# Reshaping a nanobody against a DUF5105 protein

The starting design is a nanobody that lays its CDR3 loop against a largely helical surface of the target, a DUF5105 domain-containing protein from an unclassified Butyrivibrio. Every structure and every change in binding here is computed, not measured.

Target: MLSAKRISATFVAVLMAVSTLTGCQSKDKGPVKEAAEGFIEAIKTGSTDKINEYSSDEVASGSFVQLFDAASMKDALITSLGNPNLESETEAKLDEFYSLYSSLVESYEVTDIAMNEDGTAATAYVTMTNSFPYDVVTNNSVQTKFSKASEAYNVEHEEELLQITNEQGAQAAIEKACNDLIVIALDIYEEEIDAAEPITYMLALTLNKNEETGSWYVTGVQSYDSSIAGTGAPATDTDTTATEASTEIDASAATASTEN

Starting nanobody: QVQLQESGGGLVQAGGSLRLSCAASGSTHPIPIMGWYRQAPGKQRELVAHSTSDGINDYADSVKGRFTISRDNAKNTVYLQMNSLKPEDTAVYYCNARVKLAEYVFVRYWGQGTQVTVSS

Backbone model:
């Protein structure tokens, strides 16, 4: 279990006092668990409508959700590259690659729930097992492989790039090389993904109760250290007071090659 | 677009000196990397020296202490002062300019080469 037990002990003292008043407040964790499960299931199945139902606008359009949306990841990469003209073959390879992120979630489990004193906010702790680490393509080995491959590309295509530069200008050479280097990067990424093992992340979901509907929804996502995958021990002790800010989770390493 | 013109090659006796020059035309800004390669008959082309527009110079081990690279950024011109020449320095010397178009995209320009012959 996560080391949030100290925070739970404080809440237990207050909850016991409220509970002895019989029927004054319900601190039923079931609706919180259902909302947390609904949110991760919506991500697992790629249901935009369900993501919007179970989360705030900030979470639904945030970087965590975008990790599992192939179209959003592709659009982010293209934008970061300055919106180059992509050949249809390059675009098809990007679509195929990012589809791996749309099916990334294999399984999940809500392992604990902590509620505030008046039952209006909660934290749900979730283990989420992915088929590969979301950040596998940003490691040093990948960066080294791409640097070597890009050097080889420039040597191999030296005459072609020079001819394009002289005849059509620098931008045309950049676009030709960008298309080719994207394909090269994707091949490296796929090799790294194929070699990767499934990984389990520890998440803390912040939830609030909608005062008008009584429904619970996710307002924040915080990840623990990815190094705890497969060990079951948290690297970071997360404060379980509800309404804490969401944690950013970085997009794929394809953005790291955008400075081409 | 970028064109490189070498000069200064020729025949020299062992222990002598030559100064190579390479002027680049067709660029409106300093070329990031300029340098010299050489190719002896039956051998692969090898780096001799290069110089960055920021003043970082690097040399092949075989020429350290004997050759000095320098450049004039305003003229996009690079120079190679070759002292204490040996017969094994005999080669065609090529000027090279490496222009970075984008983070991982480079264009290399080559001169036509100038012959350096060192007689014993």
């Amino acid at each position: 279990m996560l080391s949030a037990k100290r925070i739970s002990a404080t809440f237990v003292a207050v909850l016991m006092a409220v509970s002895t008043l019989t029927g004054c407040q319900s601190k039923d964790k079931g609706p919180v668990k259902e909302a947390a499960e609904g949110f991760i299931e919506a991500i697992k199945t790629g249901s935009t409508d369900k993501i919007n139902e179970y989360s705030s606008d900030e979470v639904a359009s945030g970087s965590f959700v975008q990790l599992f949306d192939a179209a959003s990841m592709k659009d982010a990469l293209i934008t970061s590259l300055g919106n180059p003209n992509l050949e249809s073959e390059t675009e098809a390879k990007l679509d195929e690659f990012y589809s791996l992120y749309s099916s990334l979630v294999e399984s999940y489990e809500v392992t604990d729930i902590a509620m505030n004193e008046d039952g209006t906010a909660a934290t749900a702790y979730v283990t989420m097992t992915n088929s590969f680490p979301y950040d596998v393509v940003t490691n040093n080995s990948v960066q080294t492989k791409f640097s070597k491959a890009s050097e080889a590309y420039n040597v191999e295509h030296e005459e072609e790039l020079l001819q394009i530069t002289n005849e059509q200008g620098a931008q045309a050479a950049i676009e030709k090389a960008c298309n080719d280097l994207i394909v090269i990067a994707l091949d490296i990424y796929e090799e790294e993904i194929d070699a990767a093992e499934p990984i389990t992340y520890m998440l803390a979901l912040t939830l609030n109760k909608n005062e008008e509907t009584g429904s619970w929804y996710v307002t924040g996502v915080q990840s623990y250290d990815s190094s705890i995958a497969g060990t079951g021990a948290p690297a970071t002790d997360t404060d379980t007071t509800a309404t804490e800010a969401s944690t950013e989770i970085d997009a794929s390493a394809a953005t790291a090659s955008t400075e081409n | 677009q970028v064109q490189l013109q070498e000069s200064g090659g020729g025949l020299v006796q062992a222990g002598g000196s030559l100064r190579l020059s390479c002027a680049a035309s067709g660029s409106t800004h300093p070329i990031p990397i300029m340098g010299w390669y050489r190719q002896a008959p039956g051998k692969q082309r090898e780096l001799v020296a290069h110089s960055t527009s920021d003043g970082i110079n690097d040399y092949a081990d075989s020429v350290k202490g004997r050759f000095t690279i320098s450049r004039d950024n305003a003229k996009n011109t690079v120079y190679l002062q070759m002292n204490s020449l040996k017969p094994e320095d005999t080669a065609v010397y090529y000027c090279n300019a490496r222009v970075k178009l984008a983070e991982y995209v480079f264009v290399r320009y080559w001169g036509q080469g100038t012959q350096v012959t060192v007689s014993s």

Positions run sequentially along each chain, without antibody numbering. The nanobody's L101, A102, V105, V107 and Y109 cover hydrophobic target residues: L161, L162, I174 and A177. Its Y104 rests on the target's F146 and S150, and the backbones of Y104 and F106 hydrogen-bond to the target's N154. The nanobody's R98 and R108 form salt bridges with the target's E151, while its W110 hydrogen-bonds to the target's E158.

## Along the CDR3 loop

The first design changes E to L at position 103 and Y to R at position 109, and is predicted to bind far more loosely than the start. Removing E103 should relieve repulsion from the target's E259, but Y109 lies against the target's L162, where a charged arginine may be a poor replacement. The variant cannot be placed reliably, so this is only an inference.

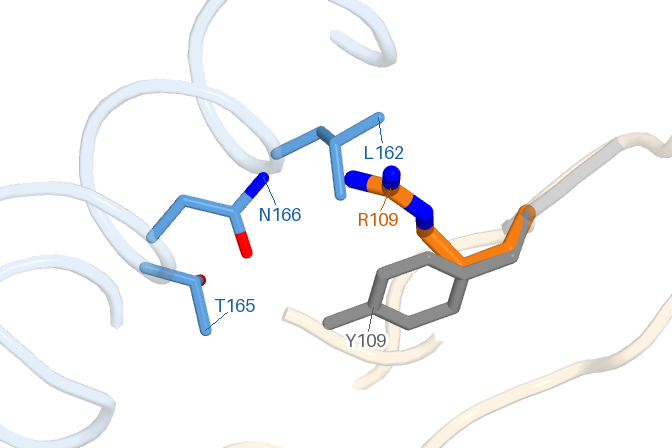
Y to R at position 109, overlaid on the earlier pose near the target's L162, T165 and N166, with the old side chain gray, the new one orange and target residues blue. Throughout, dashed lines are the polar contacts of just the one model drawn; the discussion ignores those that don't recur across predictions.

Next come Y to R at position 104 and R to M at position 108. According to the prediction, this variant binds far worse than the start, with no dependable pose. It gives up both the ring against the target's F146 and the charge that lets R108 pair with the target's E151. Either loss could matter.

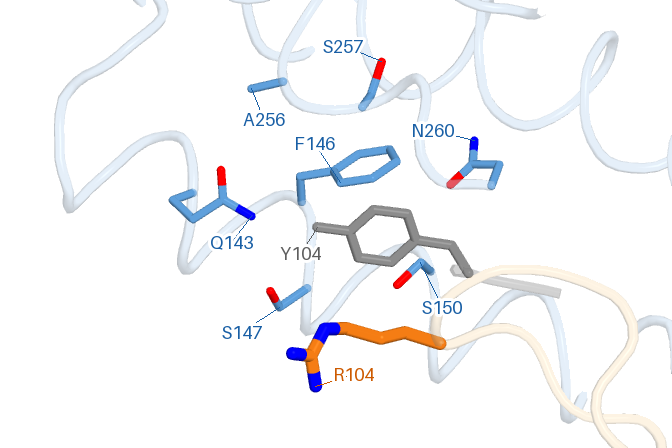
Y to R at position 104, overlaid on the earlier pose near the target's F146 and S150.

Introduce L to Q at position 101 with E to L at position 103, and you get a steep decline in predicted binding. The variant's placement is uncertain, but polar glutamine may suit the target's I174 less well than leucine does.

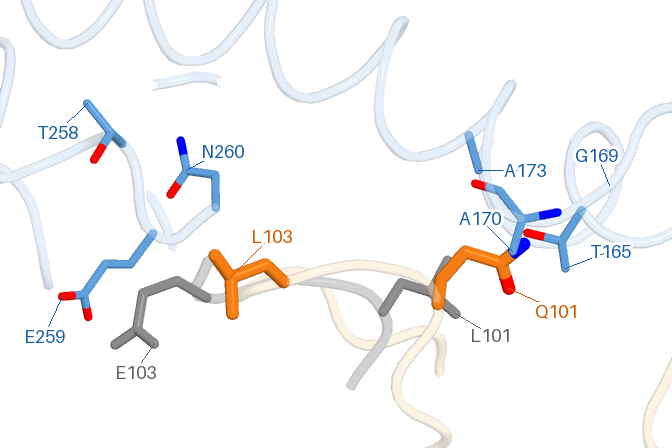
L to Q at position 101 and E to L at position 103, overlaid on the earlier pose near the target's A170 and E259.

With E to D at position 103 and R to G at position 108, predicted recognition of the target is poorer, and again no clear pose emerges. Aspartate keeps the negative charge that sat near the target's E259, while glycine removes the side chain that reached its E151 and E158.

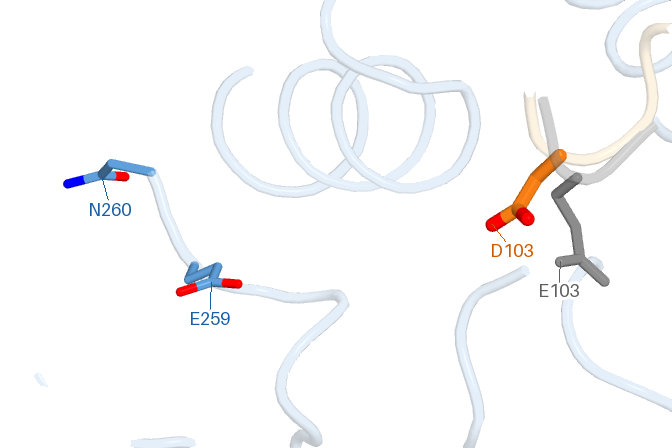
E to D at position 103, with the target's E259 and N260.

## Facing the target's E151 and N154

The pairing of S to R at position 53 and F to Y at position 106 is worth a look, because it improves predicted binding. Y106 keeps phenylalanine's side-chain and backbone contacts with the target's N154, and now also leans on and hydrogen-bonds to its E151. The added hydroxyl is a plausible explanation, since position 53, in CDR2, makes no lasting contact before or after. Both substitutions carry forward into the current lead.

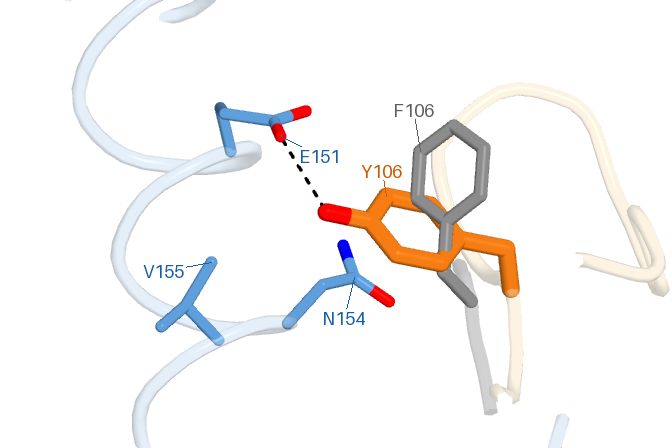
F to Y at position 106, with the target's E151, N154 and V155.

## The middle of CDR3 and its flanks

Changing A to Y at position 102, E to N at position 103 and V to M at position 107 greatly weakens predicted binding. In the current lead, A102 meets the target's I174, V107 meets its L161 and L162, and E103 only grazes its residues 254 to 257. The larger side chains may fit badly, though there is no trustworthy pose to check.

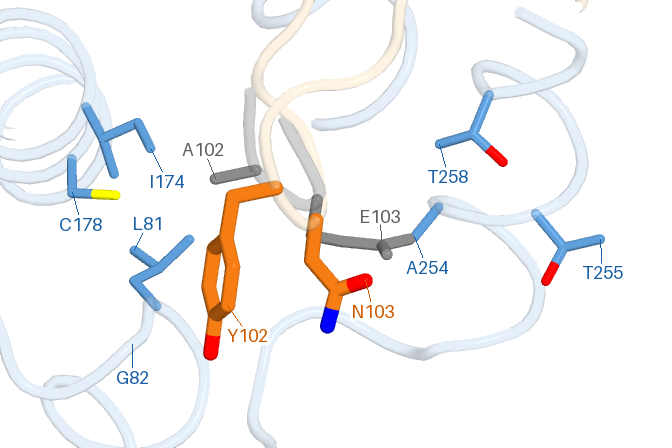
A to Y at position 102 and E to N at position 103, with the target's L81, I174 and C178.

The sequence containing R to Y at position 98 and Y to L at position 104 is expected to bind far more loosely than the current lead. Its pose is unresolved, but tyrosine cannot reproduce R98's salt bridge to the target's E151. Leucine also lacks the broad ring that here spans the target's L81, F146, S150 and A254.

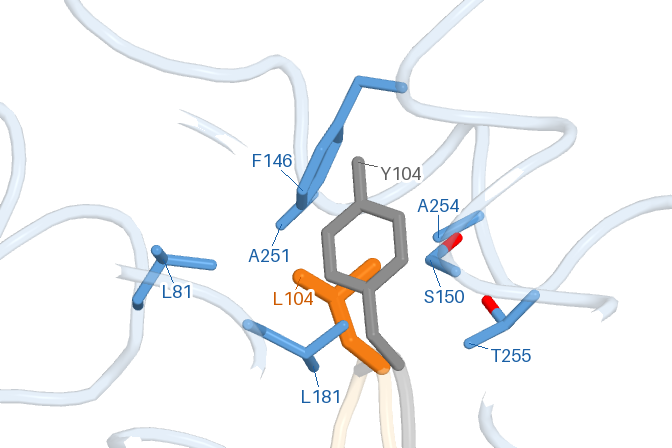
Y to L at position 104, with the target's L81, F146 and S150.

Another design combines E to R at position 103 with Y to L at position 104, and the prediction puts it below the current lead. R103 finds no stable partner. L104 keeps the backbone hydrogen bond to the target's N154, but its side chain reaches only F146. The nanobody shifts and Y106 no longer leans on the target's E151, suggesting that the ring at 104 helps seat the loop.

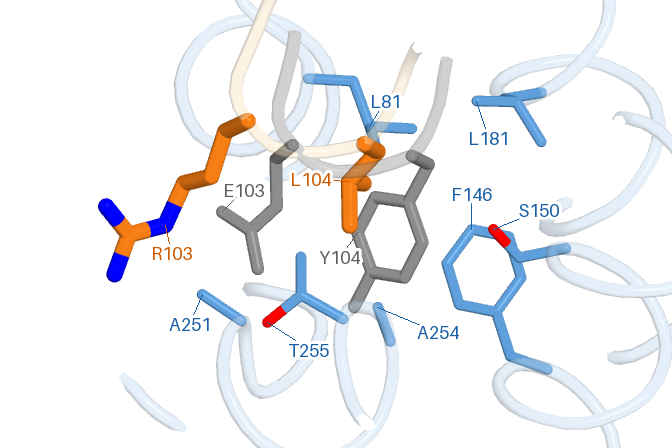
E to R at position 103 and Y to L at position 104, with the target's L81, F146 and S150.

Introduce L to V at position 101 and Y to F at position 106, and predicted binding drops sharply, leaving no reliable pose. Phenylalanine lacks the hydroxyl for the target's E151, and the shorter valine may fall short of its I174. The start holds a pose with F106, so the missing hydroxyl may not be the whole story.

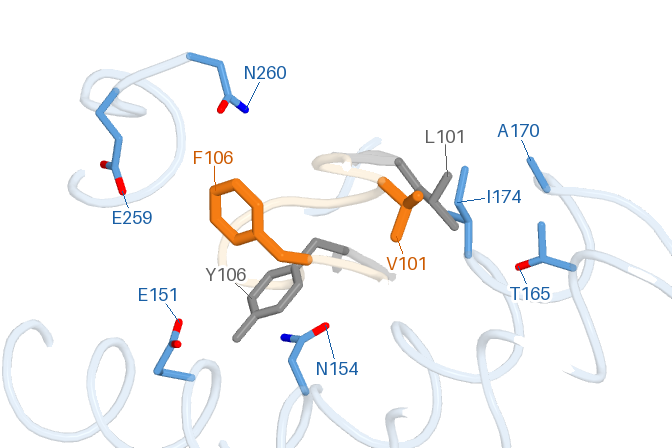
L to V at position 101 and Y to F at position 106, overlaid on the earlier pose near the target's E151, N154 and I174.

With E to N at position 103 and Y to Q at position 106, computed recognition is poorer than in the current lead. The nanobody moves, and N103 merely brushes the target's S80 and L81. Q106 retains only the backbone bond to the target's N154. Glutamine can donate hydrogen bonds, but it does not take over tyrosine's link to the target's E151.

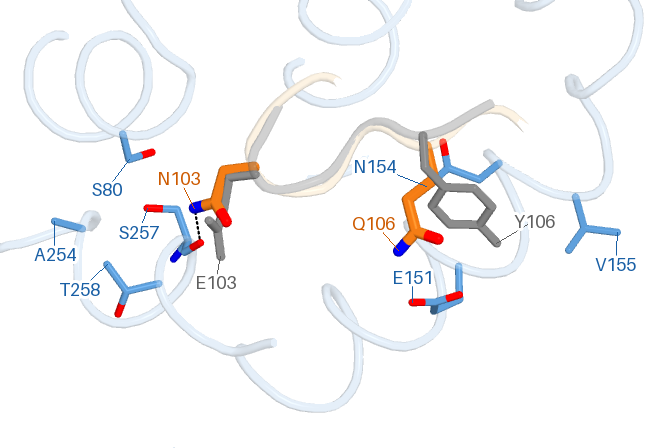
E to N at position 103 and Y to Q at position 106, with the target's S80, E151 and N154.

## The helix carrying the target's E151 and E158

Substituting T to D at position 28 and R to Q at position 108 deserves a look, because it improves predicted binding. By now R108 has no salt bridge to the target's E151 and simply rests against its E158, as Q108 also does. Position 28, in CDR1, has no consistent contact in either form. The contacts do not explain the gain, but both substitutions join the current lead.

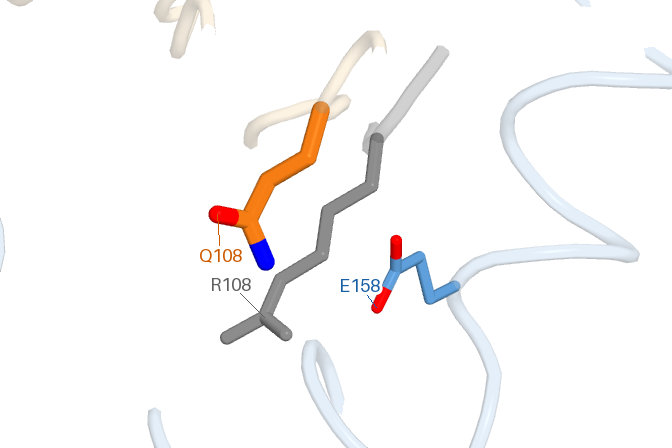
R to Q at position 108, with the target's E158.

Changing D to S at position 58 and Y to S at position 106 greatly weakens predicted binding. Neither residue at 58 engages the target steadily. S106 keeps the backbone bond to the target's N154, but loses the ring's contacts and the hydrogen bond to E151, and the pose shifts. A hydroxyl on so short a side chain apparently cannot stand in for tyrosine.

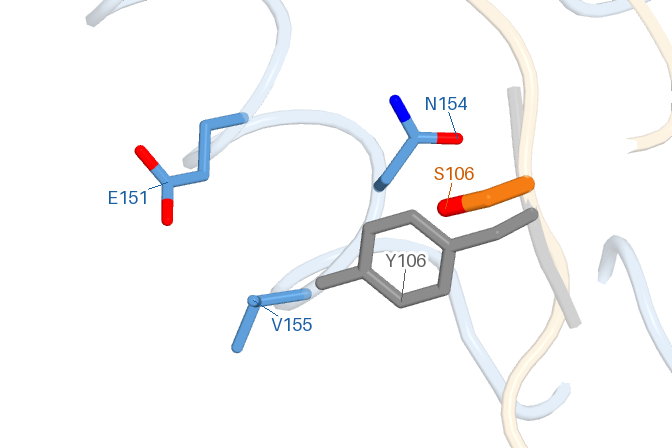
Y to S at position 106, with the target's E151, N154 and V155.

## Around the target's L81, A170 and I174

The sequence containing K to E at position 100 and A to R at position 102 is predicted to bind more tightly than the current lead. Where A102 touched only the target's I174, R102 lies along L81, I174 and C178 and hydrogen-bonds to the backbone of S80, in a shifted pose. Arginine's hydrocarbon stem and polar tip seem well matched to this mixed surface. Position 100 makes no persistent contact either way, though its charge reversal could contribute. Both substitutions are kept.

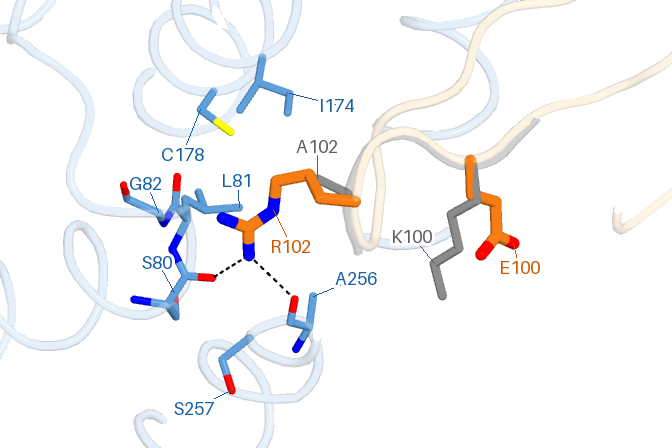
K to E at position 100 and A to R at position 102, with the target's S80, L81, I174 and C178.

Take H to Y at position 29, I to E at position 33 and Q to R at position 108 together, and the prediction has the variant binding better than the current lead. Y29 reaches the target's A170, where histidine had no stable contact. The restored R108 settles against the target's E158, which Q108 had come to touch only lightly. Position 33 stays out of steady contact, and the nanobody's Q1 gains a hydrogen bond to the backbone of the target's N166. All three substitutions are kept, with no way to divide the credit.

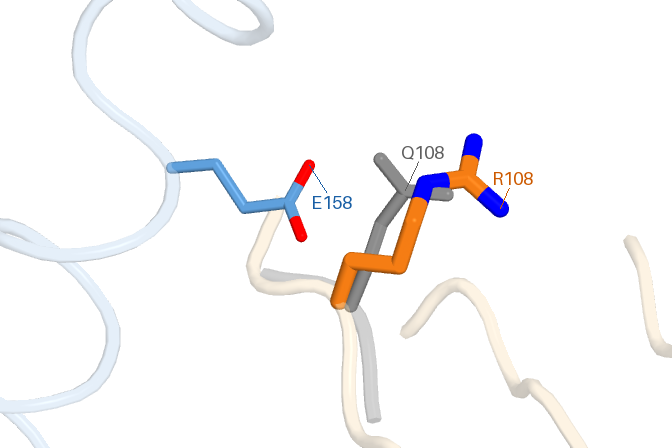
Q to R at position 108, with the target's E158.

## The whole interface

That last design is the best overall, with a confidently modelled interface and far better predicted binding than the start.

Final nanobody: QVQLQESGGGLVQAGGSLRLSCAASGSDYPIPEMGWYRQAPGKQRELVAHSTRDGINDYADSVKGRFTISRDNAKNTVYLQMNSLKPEDTAVYYCNARVELREYVYVRYWGQGTQVTVSS

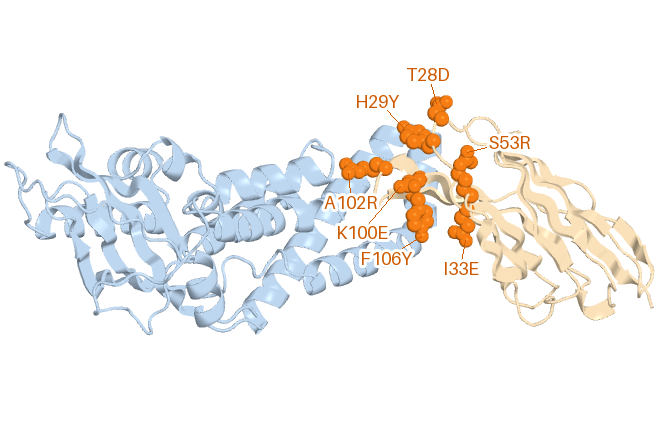
The final complex, with the target pale blue, the nanobody pale orange and side chains that differ from the start as orange spheres.

Substitutions always came in groups, so individual preferences are inferences. The predictions favor a CDR3 with tyrosine at 104 against the target's F146 and S150, and tyrosine at 106 reaching its E151, both held by backbone hydrogen bonds to its N154. They also favor keeping R98 paired with the target's E151 and W110 bonded to its E158.

The target's hydrophobic patches are covered by the nanobody's L101 (on A170 and I174), V105 (on A177), V107 (on L161 and L162) and Y109 (on L162), with Y29 extending the coverage to CDR1. Arginine at 102 suits the target's S80 and L81. Position 108 accepts arginine or glutamine beside the target's E158.

The predictions argue against replacing the rings at 104 and 106 with nonaromatic side chains, removing the charge at 98, or making 101 shorter or polar. Every design that alters E103 also fares worse, although its marginal contacts offer no clear reason and the accompanying substitutions may be responsible.